The target was the sulfate transporter from Pseudomonadota, possibly just one domain of it.

Target sequence: MNHAVQQHIPEGYLQDQAGRLVPIELIDEIDLTRNDLVQEIVIKARELQQAMATFKLNTLGDISAFVDLSAERYSVKMGGKKGNISLLSYDGKYKIQRAISEYIVFDERLQVAKELIDGCIHRWAEGSDNKIKVLVDHAFQVDKEGNISTGRVLGLRRIKIDDSEWSKAMAAIADSIQIAGSKTYVRLYERVGESEQYQPISLDIAAL

Starting minibinder sequence: MSLKERFEDFIENGEDPEVPKLIVELIMDYFKQHPNIEERIDFLLAVAMIVFGEEPSEEEVRELREAFLKAMQ

In silico complex, binder last:
């Protein structure tokens, strides 16, 4: 019995989308069947997710153990400042990369930047086209989780506009950046035929 | 999907059809004011980051640059 998937729901009931408890006998058979299908698929997906997490952990551990045992000839191909490690199979057909990537969030100064940008748009709308407003509005849209997208906001800083208030806004975005942590990545590649190009061995279901 | 294909999908299948049109017009206006090819590429990358929410990979940047330079021959 997989109780980790559900809240404390009384036996004989299911919870609807509004959070209400509905007796199972009042639920259409097709709705029960759909619910069972989704639950079964999610259970199998969670097993795969666990296996992938275990694979990542074991692979990182094996790479670390290899580095610790290192012969200089095998470990000296570490990447630059970010500490990337690249390992090739002897025949060159497979490449494994361990990478460290920092991720960011914005502090309260992002609000200052937004106010400065809005001021710019207001001034420009009085004397020109509103096309840039569409791009700015898109940059500040929330992502799937309801959060401001760091990538979209940072994209604004790539736009060159000769306006002192725009420059102040871009500086405020830069000042608001806080490094919130880092993630370690394992990337797997296979060589394309006999070429010098590598293609990813993707574990993303959408890419299969 | 290449960045080109992702732009085409955004233009063809956006929820609000006016937004993609205004963004395309903005790009064309920018290109008219900026004949430098590197500035044009930088702007396309900025738009891609804003529209798609992700920094383009080094491979995506290289592919976009190569496609753009080839088109300008």
């Amino acid at each position: 019995m997989n109780h980790a998937v559900q809240q404390h729901i009384p036996e004989g009931y299911l919870q609807d989308q509004a959070g209400r408890l509905v007796p199972i006998e009042l639920i259409d058979e097709i709705d029960l069947t759909r619910n069972d299908l989704v639950q079964e698929i999610v259970i199998k997906a969670r097993e795969l997710q666990q296996a992938m997490a275990t694979f990542k952990l074991n692979t990182l551990g094996d790479i670390s153990a290899f580095v610790d045992l290192s012969a200089e000839r095998y470990s000296v191909k570490m990447g630059g400042k970010k500490g990337n490690i690249s390992l090739l199979s002897y025949d060159g057909k497979y490449k494994i990369q361990r990478a460290i990537s920092e991720y960011i969030v914005f502090d309260e100064r992002l609000q200052v930047a937004k106010e400065l940008i809005d001021g710019c748009i207001h001034r420009w709308a009085e004397g020109s086209d509103n096309k840039i407003k569409v791009l700015v509005d898109h940059a500040f849209q929330v992502d799937k989780e309801g959060n401001i997208s760091t990538g979209r906001v940072l994209g604004l800083r790539r736009i060159k506009i000769d306006d002192s208030e725009w420059s102040k806004a871009m500086a405020a975005i830069a000042d608001s950046i806080q490094i919130a942590g880092s993630k370690t990545y394992v990337r797997l590649y296979e060589r394309v035929g006999e070429s010098e190009q590598y293609q990813p061995i993707s574990l993303d279901i959408a890419a299969l | 999907m290449s960045l080109k294909e992702r732009f085409e999908d955004f233009i063809e299948n956006g929820e609000d059809p006016e937004v993609p049109k205004l963004i395309v017009e903005l790009i064309m206006d920018y290109f008219k004011q900026h004949p430098n090819i590197e500035e044009r590429i930088d702007f396309l990358l900025a738009v891609a980051m804003i529209v798609f929410g992700e920094e383009p990979s080094e491979e995506e940047v290289r592919e976009l640059r190569e496609a753009f330079l080839k088109a300008m021959q």

All the structures and binding effects here were computed, so each is a prediction rather than a measurement.

The first step was Leu22His + Asp42Val in the binder, and the modelled interface deteriorated sharply. Leu22, on the second helix, had rested against the target's Val134, while Asp42, on the third, had no stable partner. The variant could not be placed reliably on the target. A polar histidine may have been a poor neighbour for valine, but the two replacements came together and the cause stayed open.

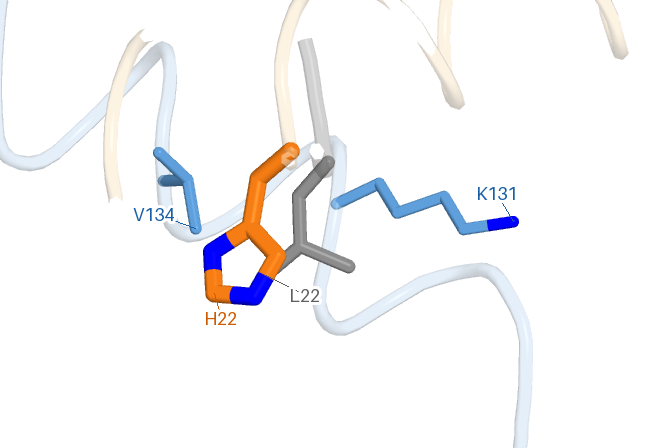
Leu22His beside the target's Lys131 and Val134, with the old side chain in gray, the new one in orange and target residues in blue. The close-ups each come from a single predicted structure, whose polar contacts are dashed; the description keeps to bonds found in a majority of the models.

Next came Ile50Lys, again in the starting design, with a severe deterioration of the modelled interface. From the binder's third helix, Ile50 had nestled among the target's Leu135, Ala139, Gly155, Leu156 and Ile159, while its backbone hydrogen-bonded to Arg152. With lysine, no dependable binding arrangement emerged. Burying a charge among nonpolar groups is costly, and that was the likely trouble.

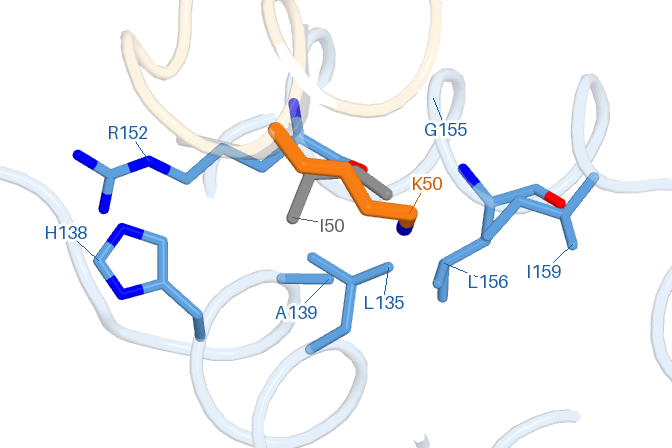
Ile50Lys laid onto the earlier pose, among target residues including Leu135, Ala139, Leu156 and Ile159.

With Ala46Asp, the modelled interface also deteriorated badly. Ala46, a turn earlier on the same helix, had lain against the target's Arg158. You might expect aspartate to pair with arginine, yet the variant found no convincing position. Probably this spot was too tight and sheltered for a carboxylate.

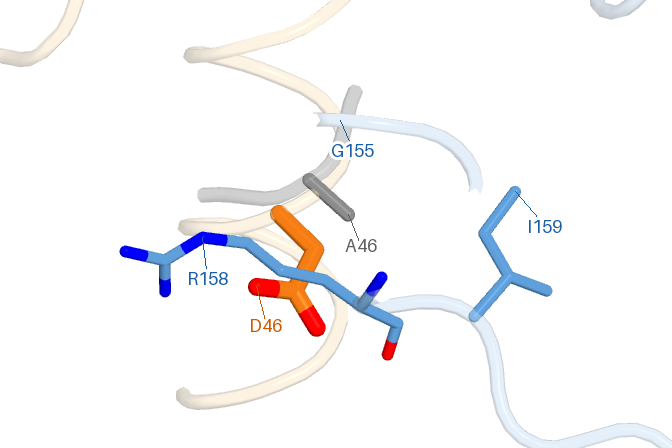
Ala46Asp laid onto the earlier pose, near the target's Gly155, Arg158 and Ile159.

Phe43Glu + Phe52Tyr made the modelled interface deteriorate greatly. Both phenylalanines sat on the binder's third helix, Phe43 grazing the target's Ile159 and Phe52 its Arg152. The variant's placement was uncertain, and losing such faint contacts hardly explained that. A charge at 43 may have upset the binder's own packing, though this was not tested separately.

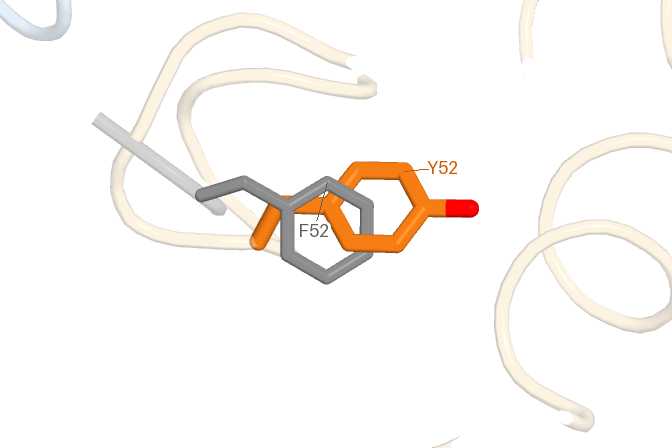
Phe52Tyr laid onto the earlier pose, with no target residue close enough to draw.

The step Met49Trp + Ile50Leu + Gly53Ser brought a steep deterioration in the modelled interface. The binder's Met49 had covered the target's Leu154 and Gly155, Ile50 had filled the nonpolar pocket, and Gly53, in the following loop, had skimmed Ser149, Gly151 and Arg152. No trustworthy complex was predicted. Target glycines let a binder come very close, so extra bulk or different branching could have spoiled the fit.

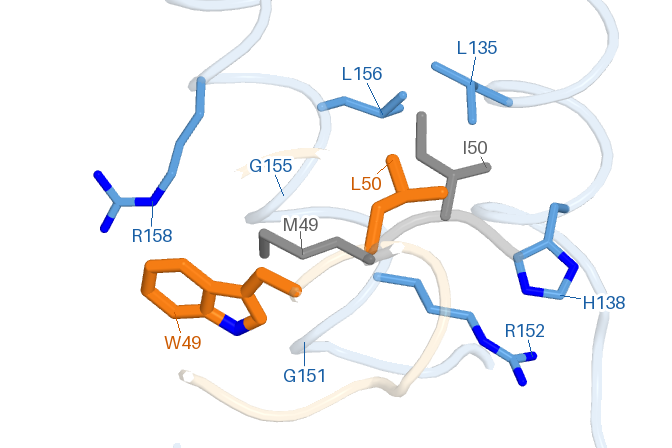
Ile50Leu + Met49Trp, with target residues including Leu135, His138, Gly155 and Arg158.

Then came Phe10Trp + Leu45Val, and the modelled interface improved. On the binder's first helix, tryptophan only brushed the target's His138, as phenylalanine had. On the third, Val45 settled against the target's Arg158, which leucine had scarcely reached. Arginine has a hydrocarbon stem that a compact nonpolar group can lean on, a plausible source of the gain, although neither replacement was tried alone. Both were kept in the best design so far.

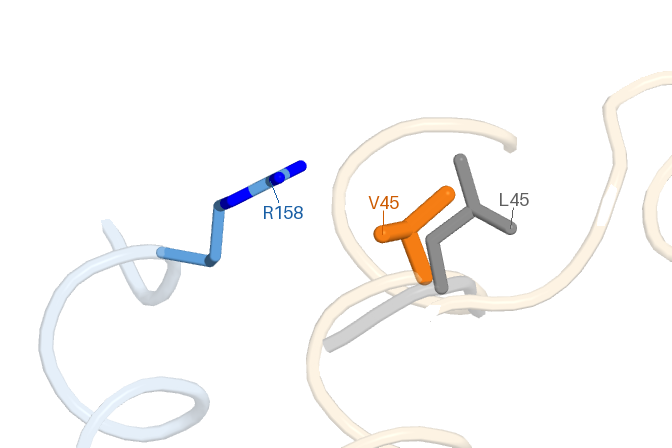
Leu45Val next to the target's Arg158.

On that background, Asp29Tyr + Val45Ser caused the modelled interface to deteriorate heavily. Asp29, on the binder's second helix, had formed a salt bridge with the target's Lys131; tyrosine could only lie against that lysine. Ser45 kept just a slight touch on the target's Arg158, and the binder's Ile50 lost contact with the target's His138. Giving up both a charge pair and nonpolar packing presumably added up.

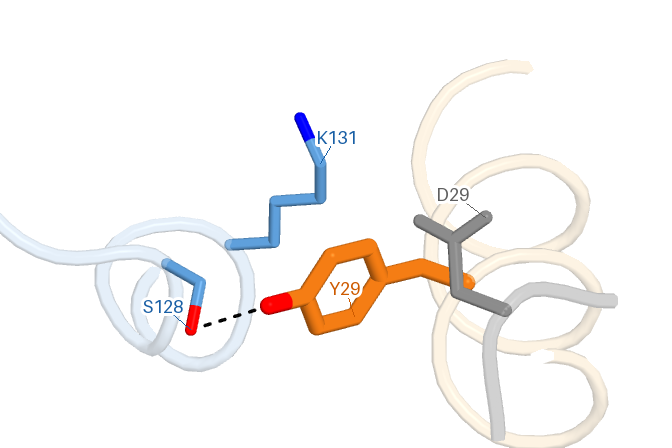
Asp29Tyr near the target's Ser128 and Lys131.

After Ala46Tyr, the modelled interface deteriorated drastically. The binder's alanine had fitted against the target's Arg158, whereas the tyrosine variant had no credible placement. Together with the aspartate result, this suggested that position 46 had room for little more than a methyl group.

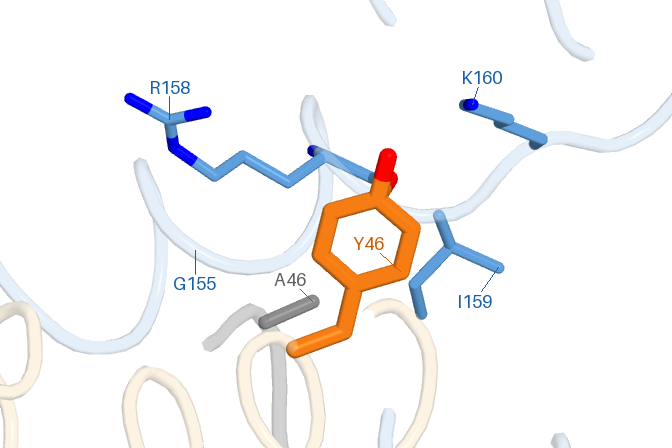
Ala46Tyr with the target's Gly155, Arg158, Ile159 and Lys160.

Val51Lys + Phe52His + Glu55Arg followed, and the deterioration of the modelled interface was large. At the end of the binder's third helix, Val51 had made a backbone hydrogen bond to the target's Arg152, and Phe52 had no lasting contact. Glu55, in the loop beyond, had paired with the target's Arg158. The variant could not be positioned with confidence, possibly because it brought positive charge toward those arginines while removing a salt bridge.

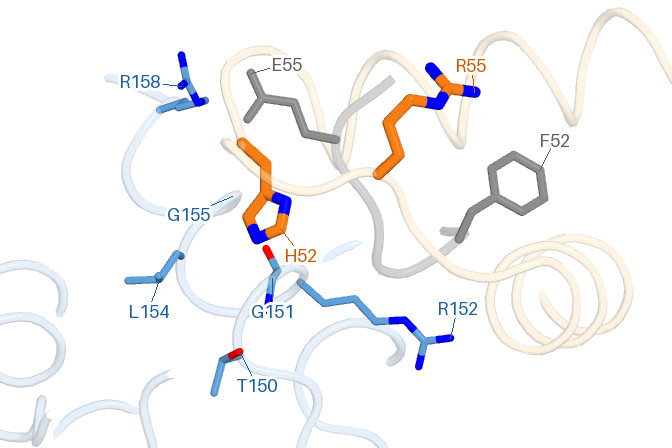
Glu55Arg + Phe52His, with target residues including Arg152, Leu154 and Arg158.

The modelled interface improved with Ile41Val. Neither side chain at this third-helix position held any steady contact with the target. Elsewhere, the binder's Ala46 shifted from the target's Arg158 to Ile159, while the binder's Leu22 and Met49 lost their packing on the target's Val134 and Leu154, respectively. These contacts did not explain the gain; perhaps the smaller residue let the helices settle differently. Val41 was carried forward.

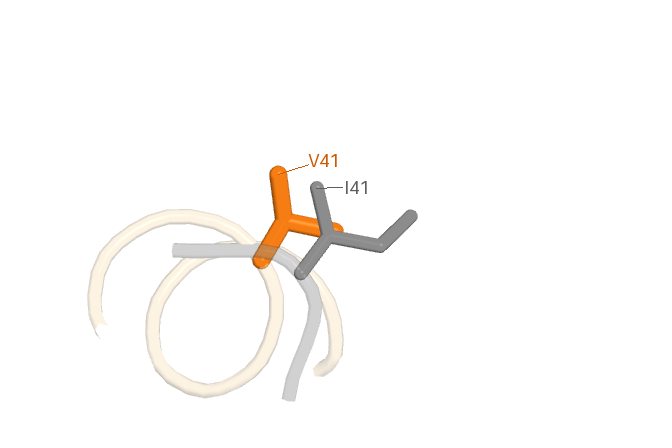
Ile41Val, with no target residue near enough to be shown.

Adding Gly14Tyr + Met28Ala + Phe43Met improved the modelled interface further. Glycine, in the loop after the binder's first helix, had offered the target nothing, but Tyr14 lay against its His138, a natural pairing of rings. Position 28, on the second helix, stayed out of contact. Phe43 had by now been packing on the target's Leu135 and Ile159, and methionine kept only Ile159.

Meanwhile, the binder's Leu22 regained the target's Val134, and the binder's Tyr30 reached the target's Ile159 and Lys160. Flexible methionine may have made room for Tyr30, though no replacement could be credited individually. All three joined the best design so far.

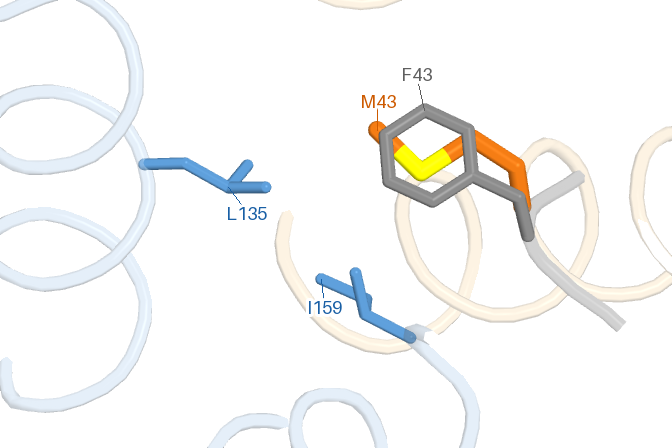
Phe43Met beside the target's Leu135 and Ile159.

Glu58Asp left the modelled interface essentially unchanged. This residue, on the binder's fourth helix, had no regular target contact before or after, and it kept its charge. The replacement was not retained.

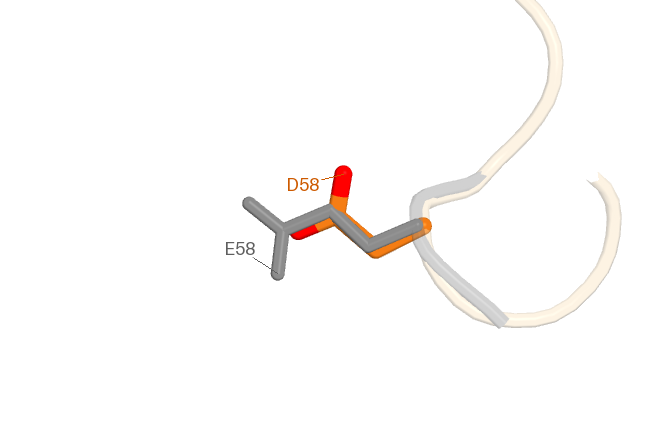
Glu58Asp, with the old binder laid onto the new pose and no target residue within drawing range.

With Tyr14Trp + Asp42Met + Met43Tyr, the modelled interface deteriorated. Trp14 kept the target's His138 and added Gln141. The binder's Trp10 also packed on that histidine, and its Ala46 and Met49 met the target's Arg158. However, Asp42 had by this point formed a salt bridge with that arginine, and methionine made no stable contact. Tyr43 still touched the target's Ile159, but the binder's Tyr30 lost its packing on the target's Ile159 and Lys160 and its hydrogen bond to the Lys160 backbone. The losses apparently outweighed the new packing, and the variant was dropped.

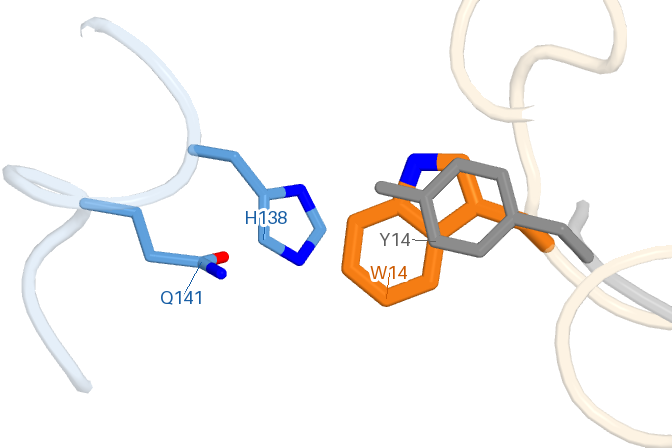
Tyr14Trp with the target's His138 and Gln141.

Met1Pro made no appreciable difference to the modelled interface. The binder's first residue had no consistent contact with the target in either form, and methionine stayed.

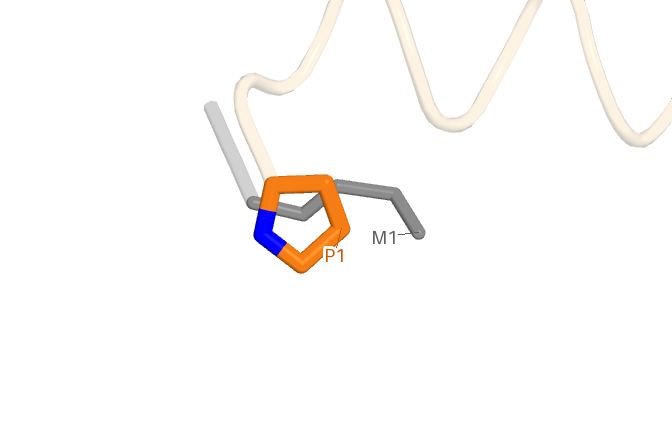
Met1Pro, with no target residue close enough to appear.

Under Met43Phe + Val45Arg + Ser57Leu, the modelled interface deteriorated severely. Where the binder's Val45 had leaned on the target's Arg158, arginine now put like charges close together, a probable source of repulsion. Loop position 57 remained out of contact. Phe43 kept the target's Ile159, and the binder's Ala46 and Ile50 gained packing on the target's Arg158 and Ile159, respectively. But the binder's Tyr30 again lost its hold on the target's Ile159 and Lys160, hinting that a ring at 43 got in its way.

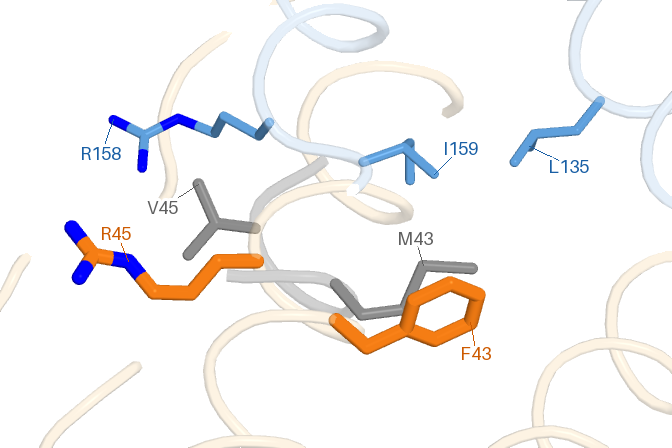
Met43Phe + Val45Arg near the target's Leu135, Arg158 and Ile159.

Met43Ile + Gly53Ser + Glu55Phe led the modelled interface to deteriorate. Ile43 preserved the packing on the target's Ile159. Ser53 hydrogen-bonded to the target's Arg152, which glycine had only skimmed, and the binder's Ile50 packed there too, but Val51 lost its backbone bond to that arginine. The binder's Tyr14 traded packing on the target's His138 for a hydrogen bond. Phe55 hardly reached the target's Arg158, and the lost salt bridge was a likely, though unproven, cause of the decline.

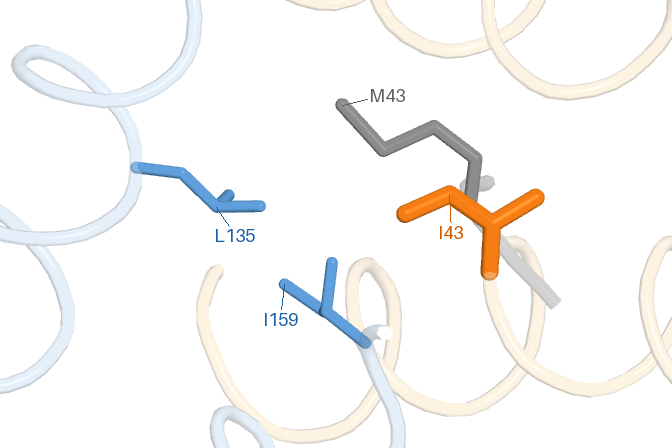
Met43Ile beside the target's Leu135 and Ile159.

The best design overall therefore carried Phe10Trp + Gly14Tyr + Met28Ala + Ile41Val + Phe43Met + Leu45Val. Its modelled interface was greatly improved over the start and was predicted with confidence.

Final sequence: MSLKERFEDWIENYEDPEVPKLIVELIADYFKQHPNIEERVDMLVAVAMIVFGEEPSEEEVRELREAFLKAMQ

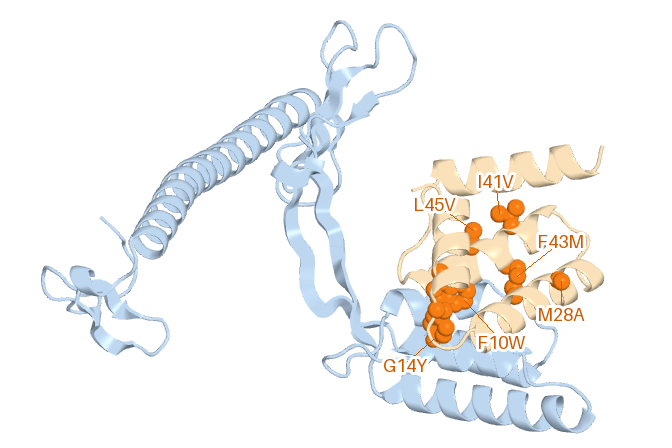
The whole final complex, with the target in pale blue, the binder in pale orange and side chains that differ from the start as orange spheres.

So what did this target want? The predictions favored a nonpolar centre: the binder's Val19, Leu22, Ile23, Leu26 and Val47 over the target's Ile132, Val134 and Leu135, Met49 over its Leu154 and Gly155, and Ile50 in the pocket by its Ala139 and Leu156. They favored small alanine at binder position 46, compact valine at 45 and flexible methionine at 43. At the edges, the binder's Tyr14 met the target's His138, and its Tyr30 met the target's Ile159 and Lys160.

Around that centre, the predictions favored acids facing the target's positive charges: the binder's Asp29 for Lys131, Glu39 for Lys160, and Asp42 and Glu55 for Arg158, with the binder's backbone at 50 and 51 bonding to the target's Arg152. The clearest things to avoid, from single replacements, were a positive charge at binder position 50 and charge or bulk at 46. Combined replacements argued more tentatively against removing the salt-bridging acids, putting positive charge near the target's Arg158, or placing a ring at binder position 43.